The binder covers a patch of strands and loops on its target, a cytochrome oxidase subunit II copper A binding domain-containing protein from the FCB group. This surface mixes hydrophobic and polar side chains, and the 73-residue minibinder lays two helices across it. All structures and binding outcomes here are computed, not measured.

Target sequence: MRSHIRFLLWGLILLGANGCPPALPPGPLRIQITGEEYTWQFRYPGPDGELQTDDDLTKPGEELHLPLGIEVEIELTSRDYIYTFALPHLDLHQVAVPDLTFALAFTPQTSGVFAFVGDQMCGFEHESLNGRVVVESPAAFVDWLAGP

Starting binder: SNDYYEIVITKDENGKYVMDARYESPDAGLISDALFQRMIAAAEQVADQTGDPDTAVKVLKMAIRQGVDARKQ

This is the structural model for those sequences.
């Protein structure tokens, strides 16, 4: 009786610890990237794990944060022009075309800061289409996502 | 319109779409050869990803229009 109570208390403590702040949904993590007016908008799923729902989290298109070791699927589109979006450190690229959605799929294997590069298809450089990719621990990613 | 397009889409030996295009216009000089090849490469990628060469043609024409409009200011 007494030892069973102690095991039950330890079990409850462990379950309570597993109930910490919202964790990252199981992968793949789907991120919508939309080009508009020479900028990007990054849209992450909220707790329900679904894009285009009420709990989606929208971030400015200057820093793309990604969780290390979690499969990512970027869904790329545009509201106006044809853009390109590239991750040179992965040798990946995709087009953003109005009314179409194309994918980039990968699992970040290295933490750190990398670049993303974009342009409007006309060949002009728009610095607002370039930015940083921050690959960080899932815990740091969740903390960042919960921020402004 | 004074714009003239010749666009032929075929598949190569590997099943990839290949676009051979010519754009004739008073504005054609606004589009460098290098830019035009990037526009073609993007349209070929669209053809491969959708399986729809008609969509790729629309994308090429959209890219050309956007490039010309940007350079006319």
């Amino acid at each position: 009786m007494r030892s069973h109570i102690r095991f039950l208390l330890w079990g409850l403590i462990l379950l309570g610890a597993n109930g910490c702040p919202p964790a990252l949904p199981p992968g793949p993590l789907r991120i919508q990237i939309t080009g508009e007016e020479y900028t990007w908008q990054f849209r992450y799923p909220g707790p329900d794990g679904e894009l285009q729902t009420d709990d989606d989290l929208t971030k400015p298109g200057e820093e793309l944060h990604l969780p290390l070791g979690i499969e990512v699927e970027i869904e790329l589109t545009s509201r106006d022009y044809i853009y390109t979006f590239a991750l040179p450190h992965l040798d990946l690229h995709q087009v953003a075309v109005p009314d179409l959605t194309f994918a980039l799929a990968f699992t970040p294997q290295t933490s750190g800061v990398f670049a993303f590069v974009g342009d409007q298809m006309c060949g002009f450089e728009h610095e607002s289409l370039n930015g940083r990719v921050v690959v960080e621990s899932p815990a740091a990613f969740v903390d960042w996502l919960a921020g402004p | 319109s004074n714009d003239y397009y010749e666009i032929v889409i075929t598949k190569d030996e590997n099943g990839k779409y290949v676009m051979d295009a010519r754009y004739e216009s008073p504005d054609a000089g606004l589009i460098s050869d290098a830019l035009f090849q990037r526009m073609i490469a993007a349209a070929e990628q669209v053809a491969d990803q959708t399986g729809d060469p008609d969509t790729a043609v629309k994308v090429l024409k959209m890219a050309i229009r956007q490039g010309v409009d940007a350079r006319k200011q």

Each trial makes replacements in the parent, the best design so far. Residues belong to the binder unless marked as the target's.

## Trial 1

Problem: Indicate whether Q49N raises, lowers, or preserves predicted binding.

Solution: It raises it, and this becomes the parent. The shorter amide on helix 1 still hydrogen-bonds to target Q94 and rests against target F102. New contacts elsewhere, including V59 with target V97, suggest that it lets the binder settle more closely.

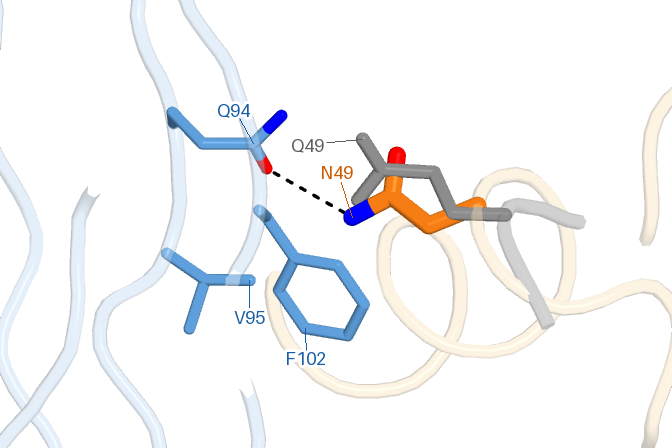
Q49N (old side chain gray, new orange) beside target Q94, V95 and F102 (blue). These views use one predicted model apiece and draw its polar contacts as dashes; the text follows the consensus of the predictions, so the two can differ.

## Trial 2

Problem: Choose one label for L35A+A42S+Q45K: beneficial, detrimental, or neutral.

Solution: Strongly detrimental in the prediction, so the parent stays. On helix 1, A35 hardly reaches target C122 and G123, which leucine covered. K45 loses glutamine's hydrogen bonds to target H93 and Q94. These losses probably outweigh S42's closer contact with target M121.

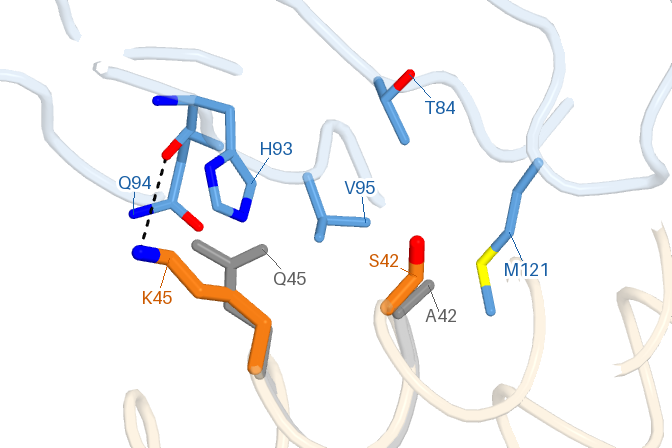
Q45K+A42S with target T84, H93, Q94, V95 and M121.

## Trial 3

Problem: Is the interaction likely to be reinforced by V8T?

Solution: No, it is predicted to stay as is. Neither side chain at this strand 1 position makes lasting contact with the target. The parent is kept.

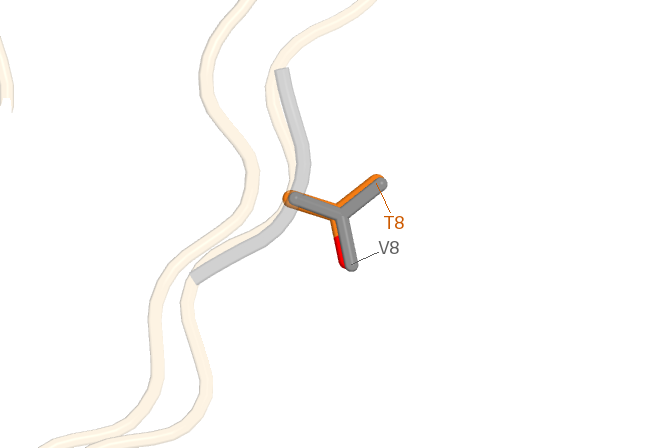
V8T, with no target residue close enough to draw.

## Trial 4

Problem: If I introduce I9L+D48S+I64V, does binding go down?

Solution: No, predicted binding holds steady, and the parent stays. These positions, on strand 1, helix 1 and helix 2 respectively, have no consistent target contact before or after. Q45 loses its hold on target Q94 without evident cost.

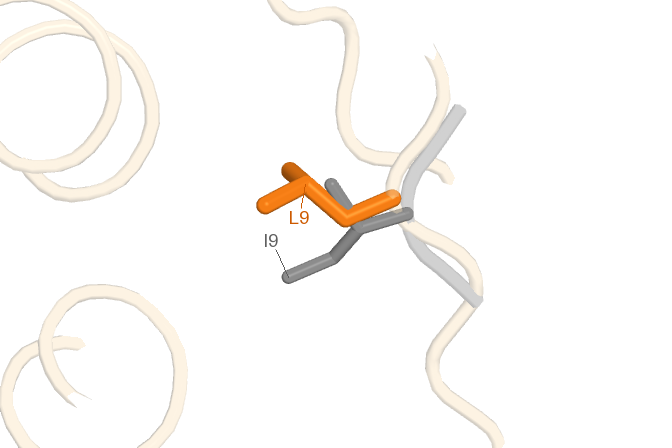
I9L, with no target residue within drawing range.

## Trial 5

Problem: Does Q45P raise, lower, or preserve predicted binding?

Solution: It lowers it greatly and is discarded. Proline touches target H93 but loses the hydrogen bonds to that residue's backbone and to target Q94. The bond from N49 to target Q94 and the salt bridge from R38 to target D119 also vanish, plausibly because proline distorts helix 1.

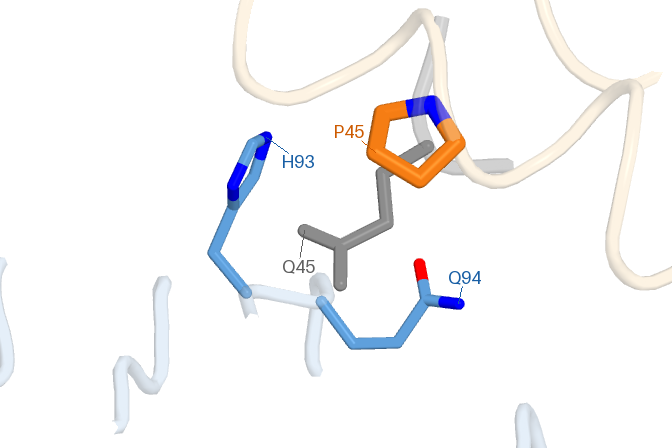
Q45P near target H93 and Q94, with the old binder laid onto the new pose.

## Trial 6

Problem: Label V59P+A63Y+R71V as beneficial, detrimental, or neutral.

Solution: It is predicted to be severely detrimental and is dropped. In the parent's helix 2, V59 meets target V97, A63 grazes target I82 and M121, and R71 engages target C122 and F124. The variant cannot be placed reliably, so its contacts offer no explanation. Proline may disrupt the helix, or tyrosine may crowd the interface.

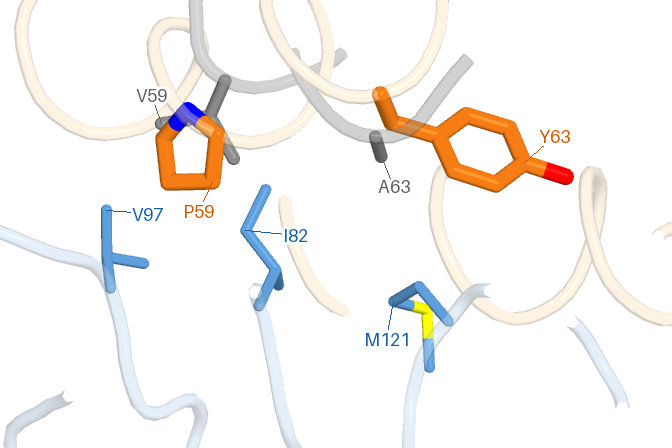
V59P+A63Y laid onto the parent's pose, near target I82, V97 and M121.

## Trial 7

Problem: Is V46L+M62Q likely to reinforce the interaction?

Solution: No, it is predicted to undermine it, and the parent stays. On helix 1, L46 keeps target F102 and adds target V95. On helix 2, polar Q62 gives up most of methionine's packing against target I82 and P98. That loss is a plausible cause, though neither replacement is tested alone.

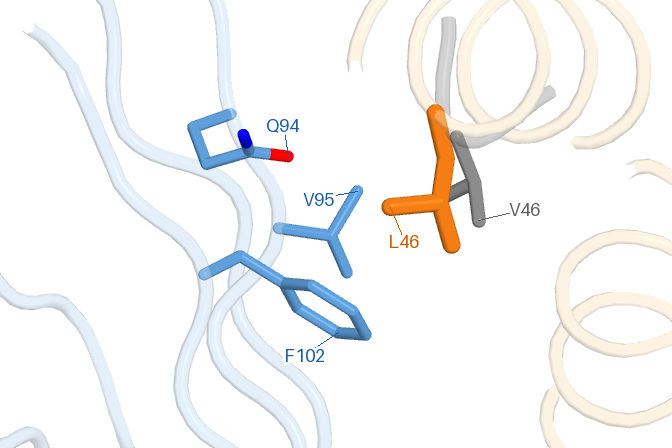
V46L near target Q94, V95 and F102, with the old binder laid onto the new pose.

## Trial 8

Problem: If I introduce R38K+V59S+A70R, does binding drop?

Solution: No, modelled binding holds, and the parent is unchanged. K38 preserves the salt bridge to target D119. S59 largely withdraws from target V97, while the longer R70 keeps target C122 and reaches target F124. Gain and loss may cancel.

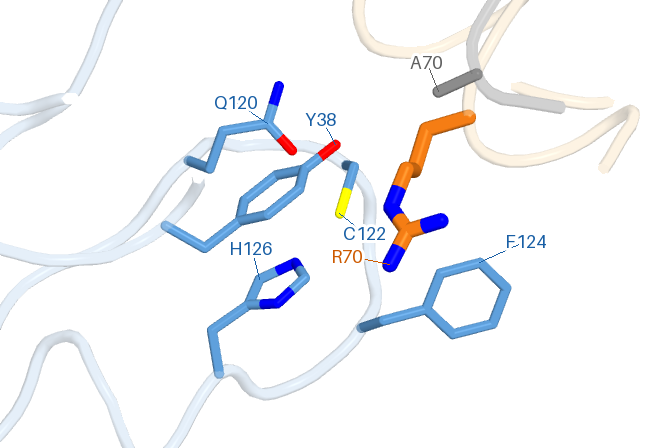
A70R with target Y38, Q120, C122, F124 and H126.

## Trial 9

Problem: Indicate whether A63F raises, lowers, or preserves predicted binding.

Solution: It lowers it and is not kept. Phenylalanine presses against target I82 and M121, which alanine only brushed. However, L35 loses target C122 and G123, and M62 loses target P98. The rigid ring seems to gain its contacts by displacing others.

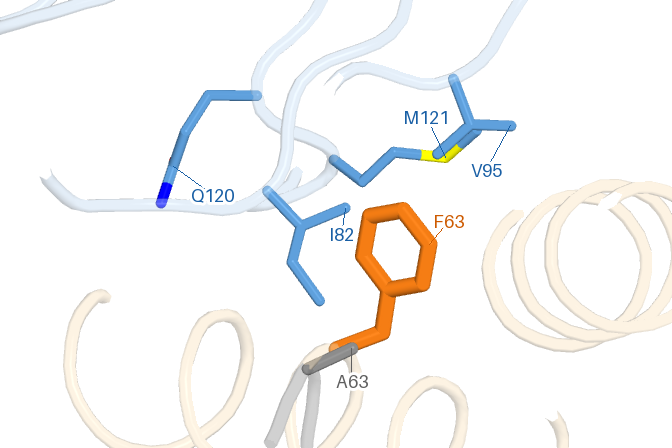
A63F with target I82, V95, Q120 and M121.

## Trial 10

Problem: Which label fits N49H: beneficial, detrimental, or neutral?

Solution: Detrimental, by a large predicted margin, so N49 stays. Histidine still lies against target F102 but loses the hydrogen bond to target Q94. Both glutamine and asparagine make that bond, which suggests it is an important anchor.

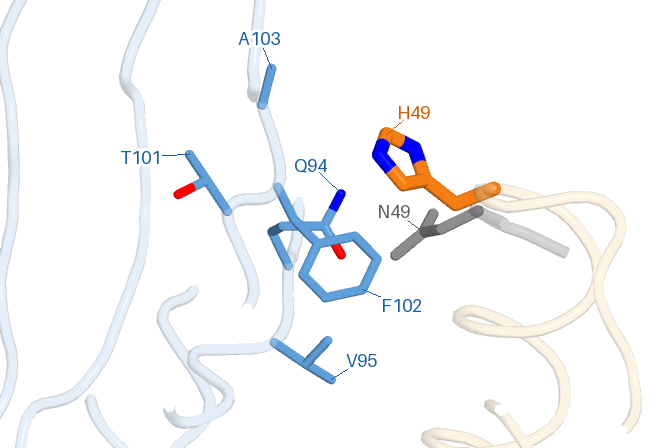
N49H with target Q94, V95, T101, F102 and A103.

## Trial 11

Problem: Is the interaction likely to be reinforced by R38N?

Solution: No, it is expected to remain much the same, and the parent stays. Asparagine gives up the salt bridge to target D119 and only skims target M121. The charge pair apparently adds little, perhaps because water competes for both partners.

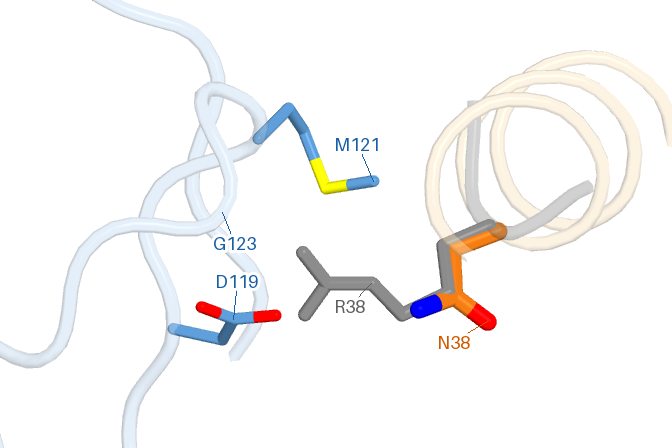
R38N with target D119, M121 and G123.

## Trial 12

Problem: So if I introduce Q45M, does binding go down?

Solution: No, computed binding holds steady, and Q45 is retained. Methionine trades glutamine's hydrogen bonds for packing along target H93, Q94 and V95. Its flexible, nonpolar chain probably covers enough of this strand to compensate.

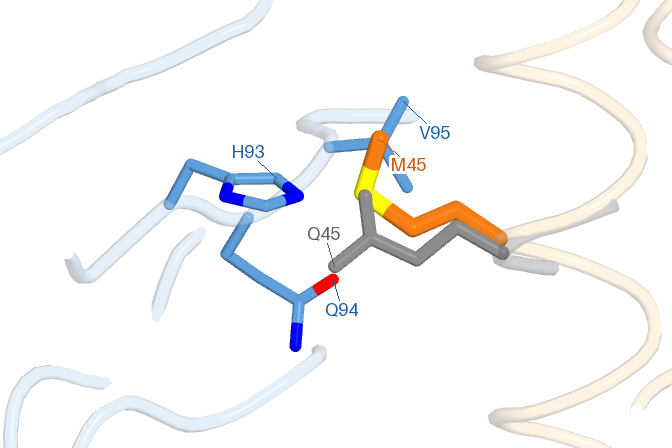
Q45M with target H93, Q94 and V95.

## Trial 13

Problem: Does I9V+M62R+A63M raise, lower, or preserve predicted binding?

Solution: It raises it, giving a new parent. R62 keeps the packing against target I82 and P98 and adds a hydrogen bond to the backbone of target D80. M63 fills out alanine's faint contact with target I82 and M121, perhaps bending to fit where phenylalanine could not. V9 has no stable target contact. The gain cannot be assigned to any one replacement.

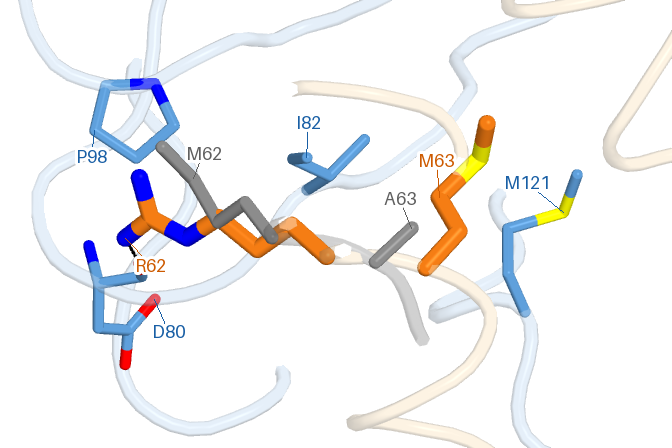
M62R+A63M with target D80, I82, P98 and M121.

## Trial 14

Problem: Choose one label for G29P+M39Q: beneficial, detrimental, or neutral.

Solution: Beneficial in the prediction, and both are carried forward. On helix 1, Q39 exchanges methionine's packing against target M121 for a hydrogen bond to its backbone. P29 sits in a loop outside the interface and may stiffen it. Either or both could be responsible.

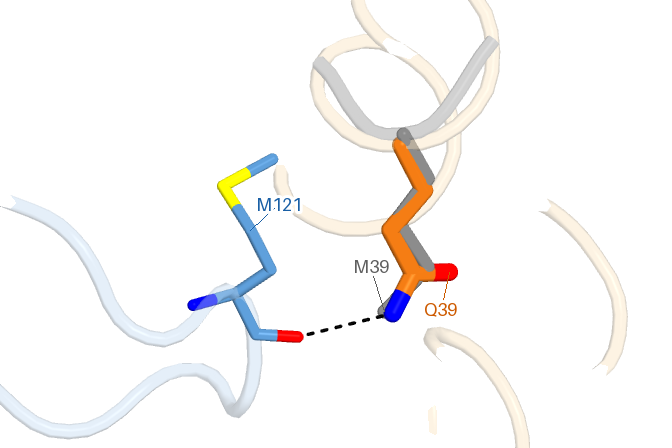
M39Q with target M121.

## Trial 15

Problem: Is Q45M+A70V+R71A likely to reinforce the interaction?

Solution: No, it is predicted to weaken it, so the parent stays. M45 keeps the strand packing without the hydrogen bonds, and V70 touches target C122 and F124 as alanine did. A71 loses arginine's bond to the backbone of target C122 and its contact with target F124. Since Q45M alone is neutral in an earlier parent, R71A is the likeliest cause.

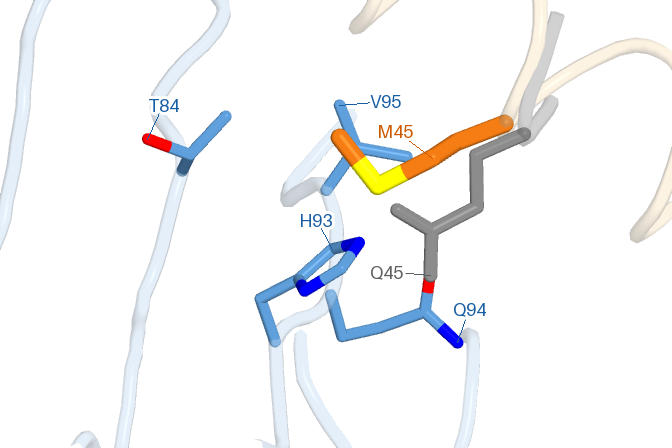
Q45M with target T84, H93, Q94 and V95.

## Trial 16

Problem: If I introduce R38K+R62M, does binding fall?

Solution: No, predicted binding is about level, and the parent stays. K38 still pairs with target D119. M62 loses the bond to target D80 but keeps the packing against target I82 and P98, suggesting that packing matters more here.

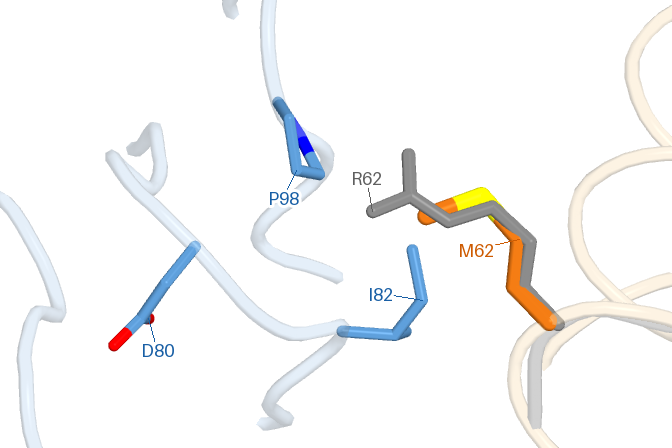
R62M with target D80, I82 and P98.

## What the target wants

The best design comes from trial 14 and carries I9V+G29P+M39Q+Q49N+M62R+A63M. It is predicted to bind far better than the start, with a confidently modelled interface.

Final binder: SNDYYEIVVTKDENGKYVMDARYESPDAPLISDALFQRQIAAAEQVADNTGDPDTAVKVLKRMIRQGVDARKQ

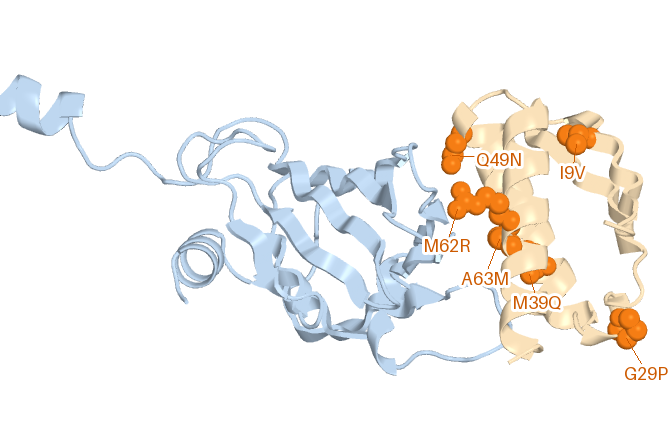
The final complex, target pale blue and binder pale orange, with side chains that differ from the start as orange spheres.

On helix 1, the predictions favor a short amide at 49 that bonds to target Q94, with V46 and T50 helping to cover target F102. Position 45 accepts glutamine or methionine, and 38 need not be charged. L35 and Q39 meet the loop around target M121 through packing and a backbone hydrogen bond, though neither is tested alone.

On helix 2, they favor long, flexible side chains around target I82: arginine or methionine at 62, and methionine at 63. Q66 bonds to the backbone of target I82 and Q120, and R71 reaches target C122 and F124. These preferences rest mostly on combined replacements, and Q66 is never varied.

The predictions argue against proline within the contacting helices, histidine at 49 and an aromatic ring at 63. Less certainly, they also disfavor glutamine at 62 and short side chains at 35 or 71.